A nanobody against a halobacterial DUF7344 protein

The nanobody covered a mostly helical surface of a DUF7344 domain-containing protein from Halobacteria, where exposed tyrosines and tryptophans lay among acidic side chains and beside a polar loop. Every structure here was modeled, so each effect on binding should be read as a prediction.

Target sequence: MTGRLDTGDVNQLFDLLRNPRRRYVLYYLTNHADPVEFDTLASELAAWEANDTGMTATDETVESIRTTLHHIHLPKLADTGVVTVDSESETVELCEIDGLDTFLTDTAEIEWNNQIAADD

Starting nanobody: EVQLVESGGGLVQAGGSLRLFCAASGFTFSSYPMAWLRQAPGKRREWVALIFSDGSTLYADSVKDRFTISRDNAKNTVSLQMNSLKPEDTAIYFCARPGMFSPPLWGQGTQVTVSS

Predicted complex (target, then binder):
């Protein structure tokens, strides 16, 4: 899963960034110096998604979203080399790549500007 | 009804400090990240800071180490402490509730003016 640090594949980059869940995993990790437990990160994002989409925020709904983060999105992020996943401790952290913090900050700015710009 | 109401703006001299507040109502505040953005005259709106519900933060480079975003989930409030203010920080500051799949919600904004 890990060991691919080549960011030259445009198609892989587009796939990584097209899903909001993966973008927000990266934004969450940006200011964490230490590895973050899957459960903590997943619970934060799953609670947000459930409320934002009008789903009933039951334990079962949140757990379904958490399962998708664990089995689909975290592996995709790890495959690109932008995060490191430790299956034994069940943690994830952002890789130390020059310019990644600035890139994610700029990406967040673009995302929020685009989401807000419609009918002000 | 979902509402975000900003307050605390005003006129301050360069080098000074100001604290903004945002009161949120009508939604499950503790389940959402919250953000501050700003818009200077004639400029595009720019992101300033974001805070996740657990207190994790992210800052724009232009304000890092000068501004501090914080939240109080018991009172449904978000704050922005702004230190070492510069004239380029002059803007209308907006509290926002980001959406993962839905459009974000905005407050009406509060004016901050930093005189040289």
């Amino acid at each position: 899963m890990t060991g691919r640090l080549d960011t030259g594949d445009v198609n892989q980059l587009f796939d990584l960034l097209r899903n909001p869940r993966r973008r927000y995993v990266l934004y969450y990790l940006t200011n964490h110096a230490d590895p973050v437990e899957f459960d903590t990160l997943a619970s934060e994002l799953a609670a947000w998604e459930a409320n934002d989409t009008g789903m009933t925020a039951t334990d079962e709904t949140v757990e379904s979203i958490r399962t998708t983060l664990h089995h689909i999105h975290l592996p995709k992020l790890a495959d690109t080399g932008v995060v490191t996943v430790d299956s034994e401790s069940e943690t994830v952290e952002l890789c130390e790549i020059d310019g990644l913090d600035t890139f994610l900050t700029d990406t967040a700015e673009i995302e929020w500007n685009n989401q807000i710009a419609a009918d002000d | 009804e979902v509402q975000l109401v900003e307050s605390g703006g005003g006129l301050v001299q360069a080098g000074g400090s100001l604290r903004l507040f945002c009161a949120a109502s009508g939604f499950t505040f503790s389940s959402y990240p919250m953000a501050w953005l700003r818009q200077a005259p004639g400029k595009r709106r720019e992101w300033v800071a974001l805070i996740f519900s657990d207190g994790s933060t992210l800052y724009a480079d232009s304000v890092k180490d000068r501004f501090t975003i914080s939240r109080d989930n018991a009172k449904n409030t978000v704050s922005l402490q702004m230190n070492s203010l510069k004239p380029e920080d002059t803007a209308i500051y907006f509290c926002a509730r980001p959406g993962m799949f839905s459009p974000p919600l905005w407050g009406q904004g509060t004016q901050v003016t930093v005189s040289s």

Numbering ran sequentially along each chain, with no antibody scheme. Mutations were always in the binder, and each variant was built on and compared with the current lead, initially the starting design.

The first variant combined Y32Q in CDR1 with P104I in CDR3. The tyrosine had rested on target W48, N51 and D52, and the proline on Q115 and I116. It ranked higher and became the current lead. The glutamine hydrogen-bonded to target N51, while the isoleucine kept proline's partners and added a backbone hydrogen bond to D119, perhaps because it has the amide hydrogen that proline lacks.

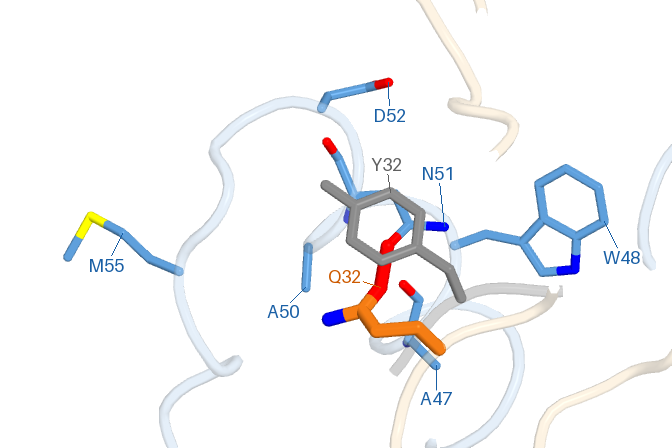
Y32Q beside target W48, N51 and D52, with the old side chain gray, the new one orange and the target blue. Dashes in these pictures mark polar contacts in a single prediction; only those that persist from model to model count as bonds in the text.

R97L and P103D changed CDR3, where the arginine had hydrogen-bonded to the backbone of target N51 and the proline had touched D119. Predicted binding was about the same, and the lead stayed. The leucine still touched N51 without that bond, and the aspartate sat near the like-charged D119, apparently at little net cost.

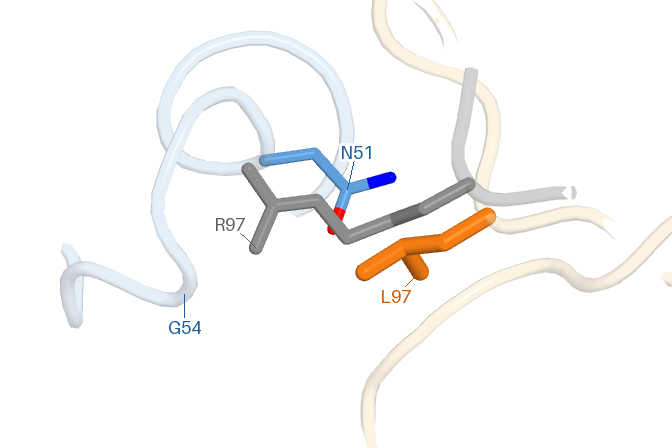
R97L with target N51 and G54.

Next came F52L in CDR2 and G99P in CDR3. The phenylalanine had lain against target Y28 and W48, and the glycine backbone had bonded to Q115. This variant ranked lower. The binder moved, placing the leucine on target G99, T102 and F103 and leaving the proline without a lasting contact. Losing the ring or constraining the loop could each have unseated it.

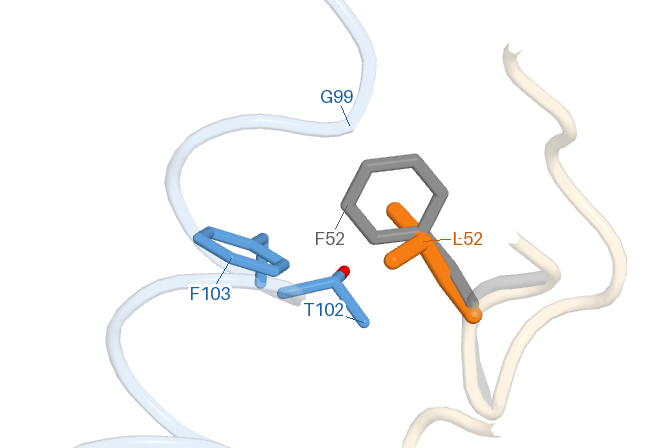
F52L near target G99, T102 and F103, with the lead superimposed on the variant's pose.

Q32W replaced the glutamine bonded to target N51, and L50I altered a CDR2 leucine touching both W48 and W112. The pair was computed to be strongly unfavorable, and no reliable binding arrangement emerged. Tryptophan's bulk or isoleucine's branching near the backbone may have fitted poorly.

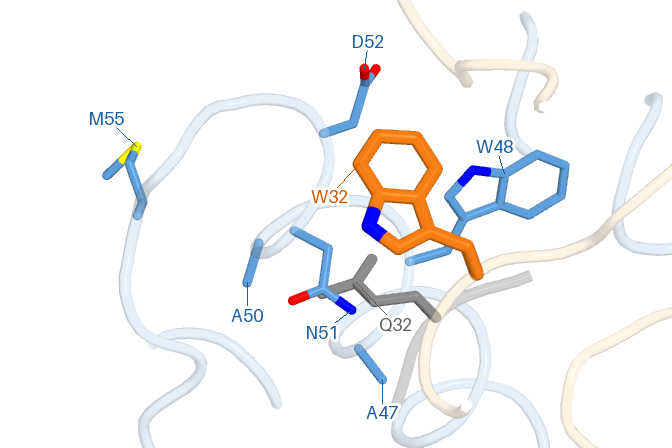
Q32W with target W48, N51 and D52.

Q32L changed the same glutamine, alongside M100F in CDR3, whose methionine had nestled among target P20, R21, Y24, W48 and E49. Predicted binding was weaker. The phenylalanine kept those neighbors and reached L45, but the leucine could not hydrogen-bond to N51, and binder L50 lost W48. Those losses possibly outweighed the extra packing.

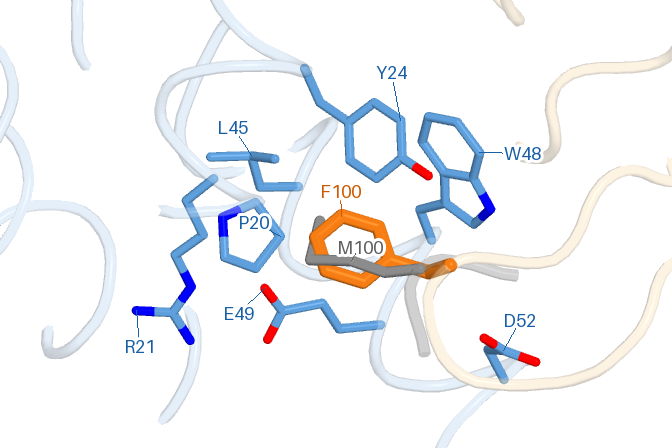
M100F among target P20, R21, Y24, L45, W48 and E49.

T28I and S31A altered CDR1 residues that only grazed target T56 and A47, while S53Y replaced a CDR2 serine hydrogen-bonded to E44. The variant was less likely to bind, by the model. The isoleucine backbone bonded to target N51, the alanine met A47, and the tyrosine reached Y28, T40 and E44. However, the serine's bonds vanished and binder L50 and F52 both left W48, which may have mattered more.

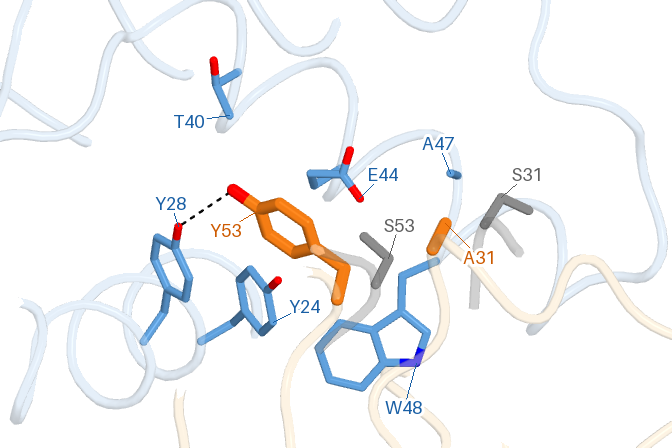
S53Y and S31A with target Y28, T40, E44 and A47.

F52W and L58W enlarged CDR2 residues, the former contacting target Y28 and W48, the latter T30 and W112. This combination ranked far lower. Both tryptophans found new partners, including target Y27 and N31, but position 58 left W112, and the framework lost its salt bridge to D120 and its hydrogen bond to N113. The bulk probably disturbed the wider fit.

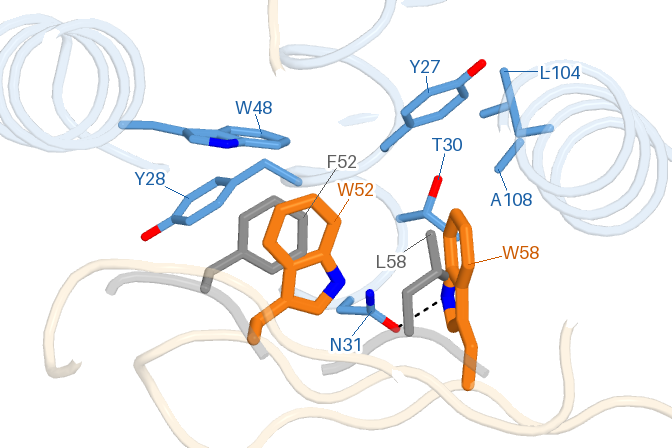
L58W and F52W with target Y27, Y28, N31, W48 and A108.

S31E and F52I changed the serine skimming target A47 and the ring lying on Y28 and W48. Predicted binding was much weaker. The binder relocated, with the isoleucine on target G99, T102 and F103 and the glutamate brushing D106. The same patch had appeared with F52L, suggesting that the aromatic ring helped hold the original pose.

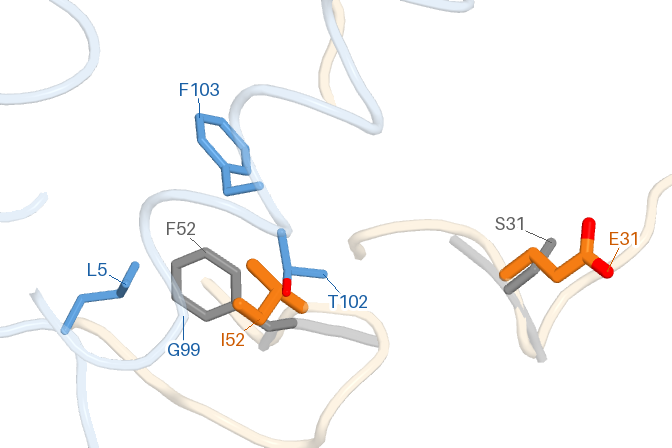
F52I and S31E with target G99, T102 and F103, the lead superimposed on the variant's pose.

L58I altered the leucine on target T30 and W112, and S102A removed a CDR3 hydroxyl bonded to D52. Together they were predicted to be harmless, though no improvement, and were not kept. The isoleucine shifted to target T105 and the alanine retained a backbone bond to D52, so the hydroxyl seemed dispensable.

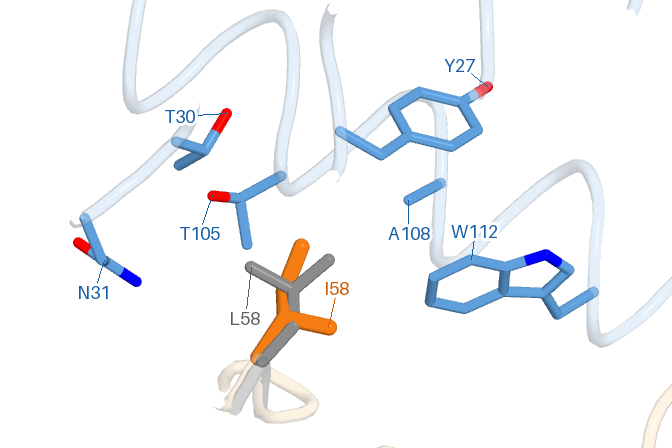
L58I with target T30, T105 and W112.

F52Y added a hydroxyl to the ring on target Y28 and W48, while F101G removed a CDR3 side chain touching P20 and D52. The variant ranked far lower. The tyrosine kept both partners, but the glycine lost that packing and a backbone bond to D52, merely grazing Q115. A looser CDR3 was a plausible cause, although the hydroxyl could have contributed.

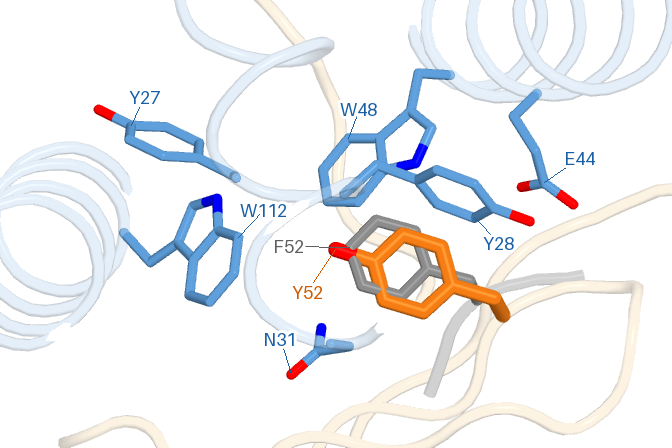
F52Y with target Y27, Y28, E44 and W48.

P98L and F101I replaced a CDR3 proline on target W48 and the phenylalanine on P20 and D52. Predicted binding was stronger, and both mutations entered the lead. The leucine reached target W112 and I116 while keeping a backbone bond to N51, and the isoleucine's backbone bonded to D52 and Q115. Covering more of that hydrophobic helix face probably helped.

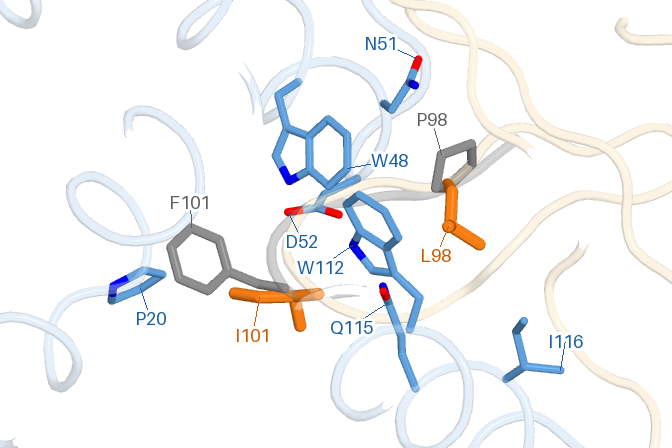
P98L and F101I with target D52, W112, Q115 and I116.

S31R changed the serine at the rim, near target A47 and T56, and D54N neutralized a CDR2 aspartate that bonded to Y28 and H32 and lay close to E44. The pair was computed to be unfavorable. The arginine only brushed A47, and the asparagine kept Y28 but lost H32 and a backbone bond to E44. Those bonds may have been worth more than relieving charge repulsion.

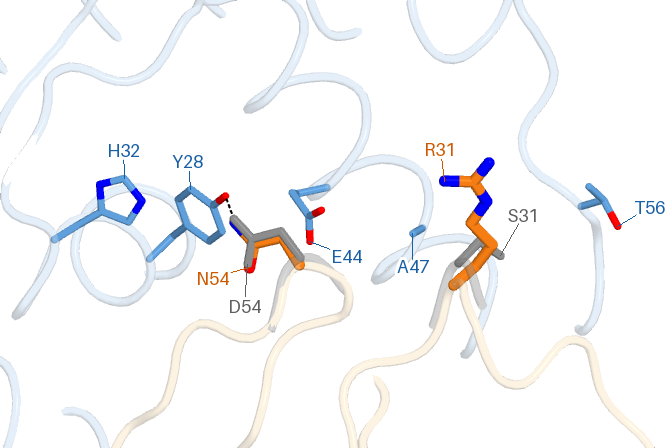
D54N and S31R with target Y28, H32, E44 and A47.

P33F, L50I and S56Q came together. The CDR1 proline had sat on target A47 and W48, the leucine on W48 and W112, and the CDR2 serine lightly on Y28 and H32. By the model, this variant was much less likely to bind, and it had no dependable pose. L50I had now accompanied that result twice, though each time with a bulky CDR1 substitution.

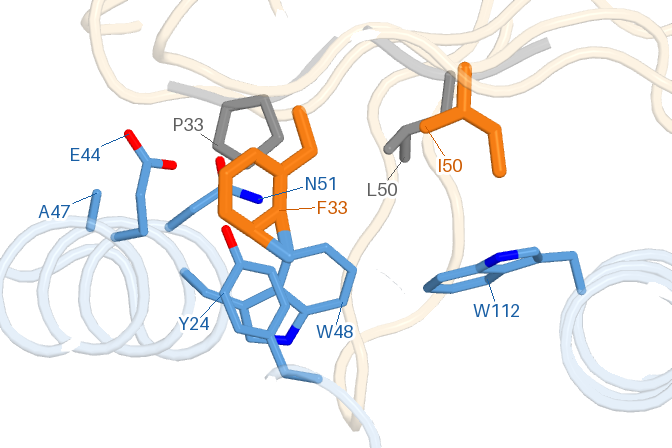
P33F and L50I with target A47, W48 and W112.

G99L and I104S changed the glycine whose backbone bonded to target W48 and Q115, and the isoleucine lying on Q115, I116 and D119. They were predicted to be very harmful. The pose changed and neither new residue held a contact. Removing the isoleucine's hydrophobic surface may have released CDR3, but the effects were not separated.

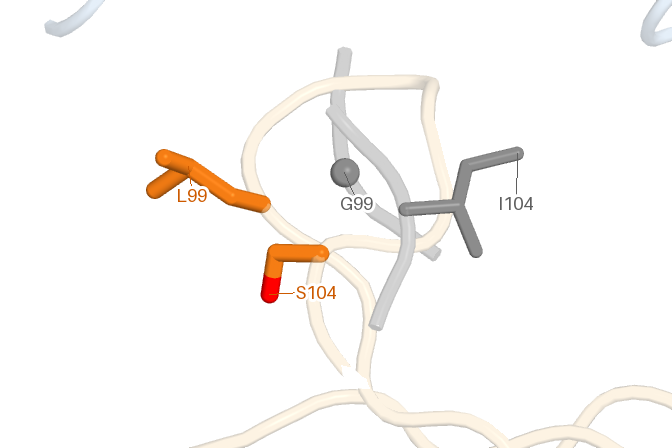
G99L and I104S, with the lead superimposed on the variant's pose and no target residue near enough to draw.

L50F replaced the leucine on target W48 and W112, and M100I the methionine among P20, R21, W48 and E49. The ranking was essentially unchanged, so the lead remained. The phenylalanine exchanged W48 for Y24, and the isoleucine exchanged R21 for D52. Both sites seemed able to accept another hydrophobic shape.

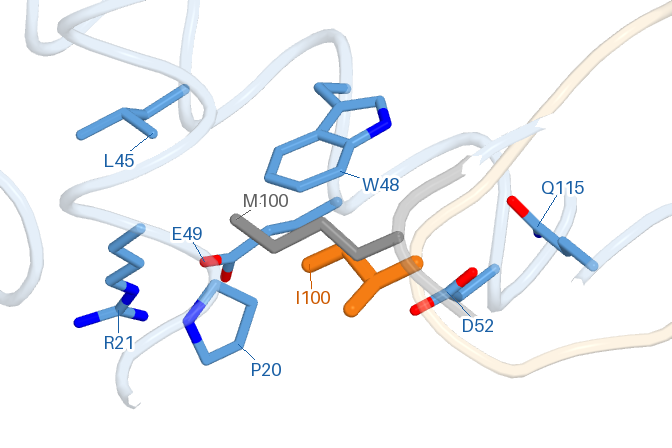
M100I with target P20, R21, W48, E49 and D52.

Y59W enlarged a CDR2 tyrosine that scarcely reached target T105, and L98A shortened the leucine on W112 and I116. This variant ranked lower. The tryptophan remained peripheral, while the alanine kept only its backbone bond to N51, pointing to the lost leucine packing as the likely cost.

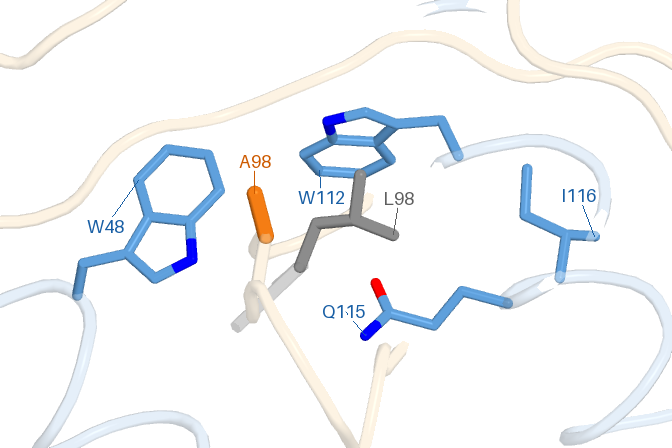
L98A with target W112, Q115 and I116.

L50F was then combined with T57S and G99L. The leucine had touched target W48 and W112, the CDR2 threonine's backbone had bonded to N31, and the glycine's to W48 and Q115. The set was computed to be favorable and became the lead. The phenylalanine spanned target Y24 and W112, the serine kept N31, and the new leucine covered W48, while binder R97 gained a salt bridge to D52. No single mutation could be credited, but G99L was accommodated here with binder I104 intact, suggesting that I104S had driven the earlier displacement.

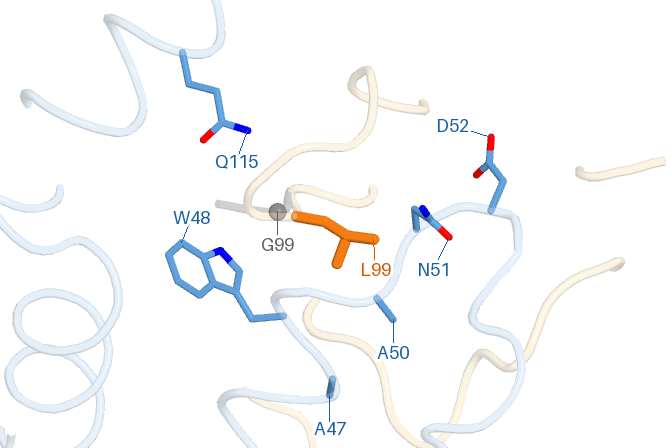
G99L with target W48, D52 and Q115.

That variant was the best overall. Carrying Y32Q, L50F, T57S, P98L, G99L, F101I and P104I, it ranked far higher than the start and had a confidently predicted interface.

Final nanobody: EVQLVESGGGLVQAGGSLRLFCAASGFTFSSQPMAWLRQAPGKRREWVAFIFSDGSSLYADSVKDRFTISRDNAKNTVSLQMNSLKPEDTAIYFCARLLMISPILWGQGTQVTVSS

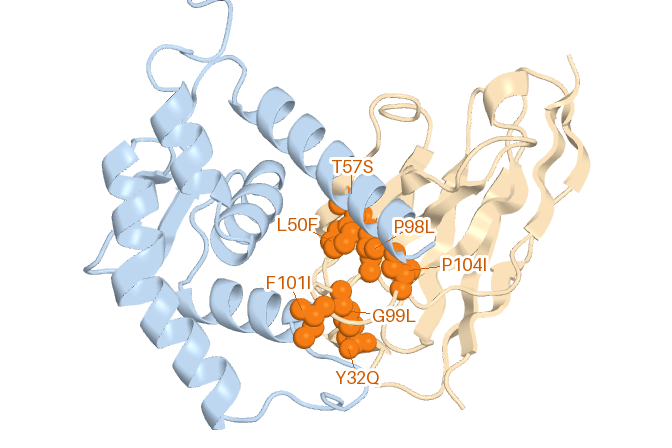
The final complex, with the target pale blue, the binder pale orange and the side chains differing from the start as orange spheres.

Taken together, the predictions favored hydrophobic cover for the target's exposed aromatics and neighboring helix face: binder F50 and F52 against Y24, Y27, Y28 and W112, leucines at 98 and 99 on W112 and W48, M100 by P20, and I104 on Q115 and I116. Around these, they favored keeping binder S53 bonded to target E44, D54 to Y28 and H32, and R97 paired with D52, although the arginine had been replaceable earlier. Binder Q32 and I101 arrived in improved variants but were not among the final steady contacts.

Since mutations always came in groups, the cautions are inferences too. The predictions disfavored variants that replaced binder F52, put isoleucine at 50, introduced large rings at 32, 33, 53 or 58, or cut positions 98, 101 or 104 down to very small residues. Extra contacts tended not to pay when they came at the expense of established packing and hydrogen bonds.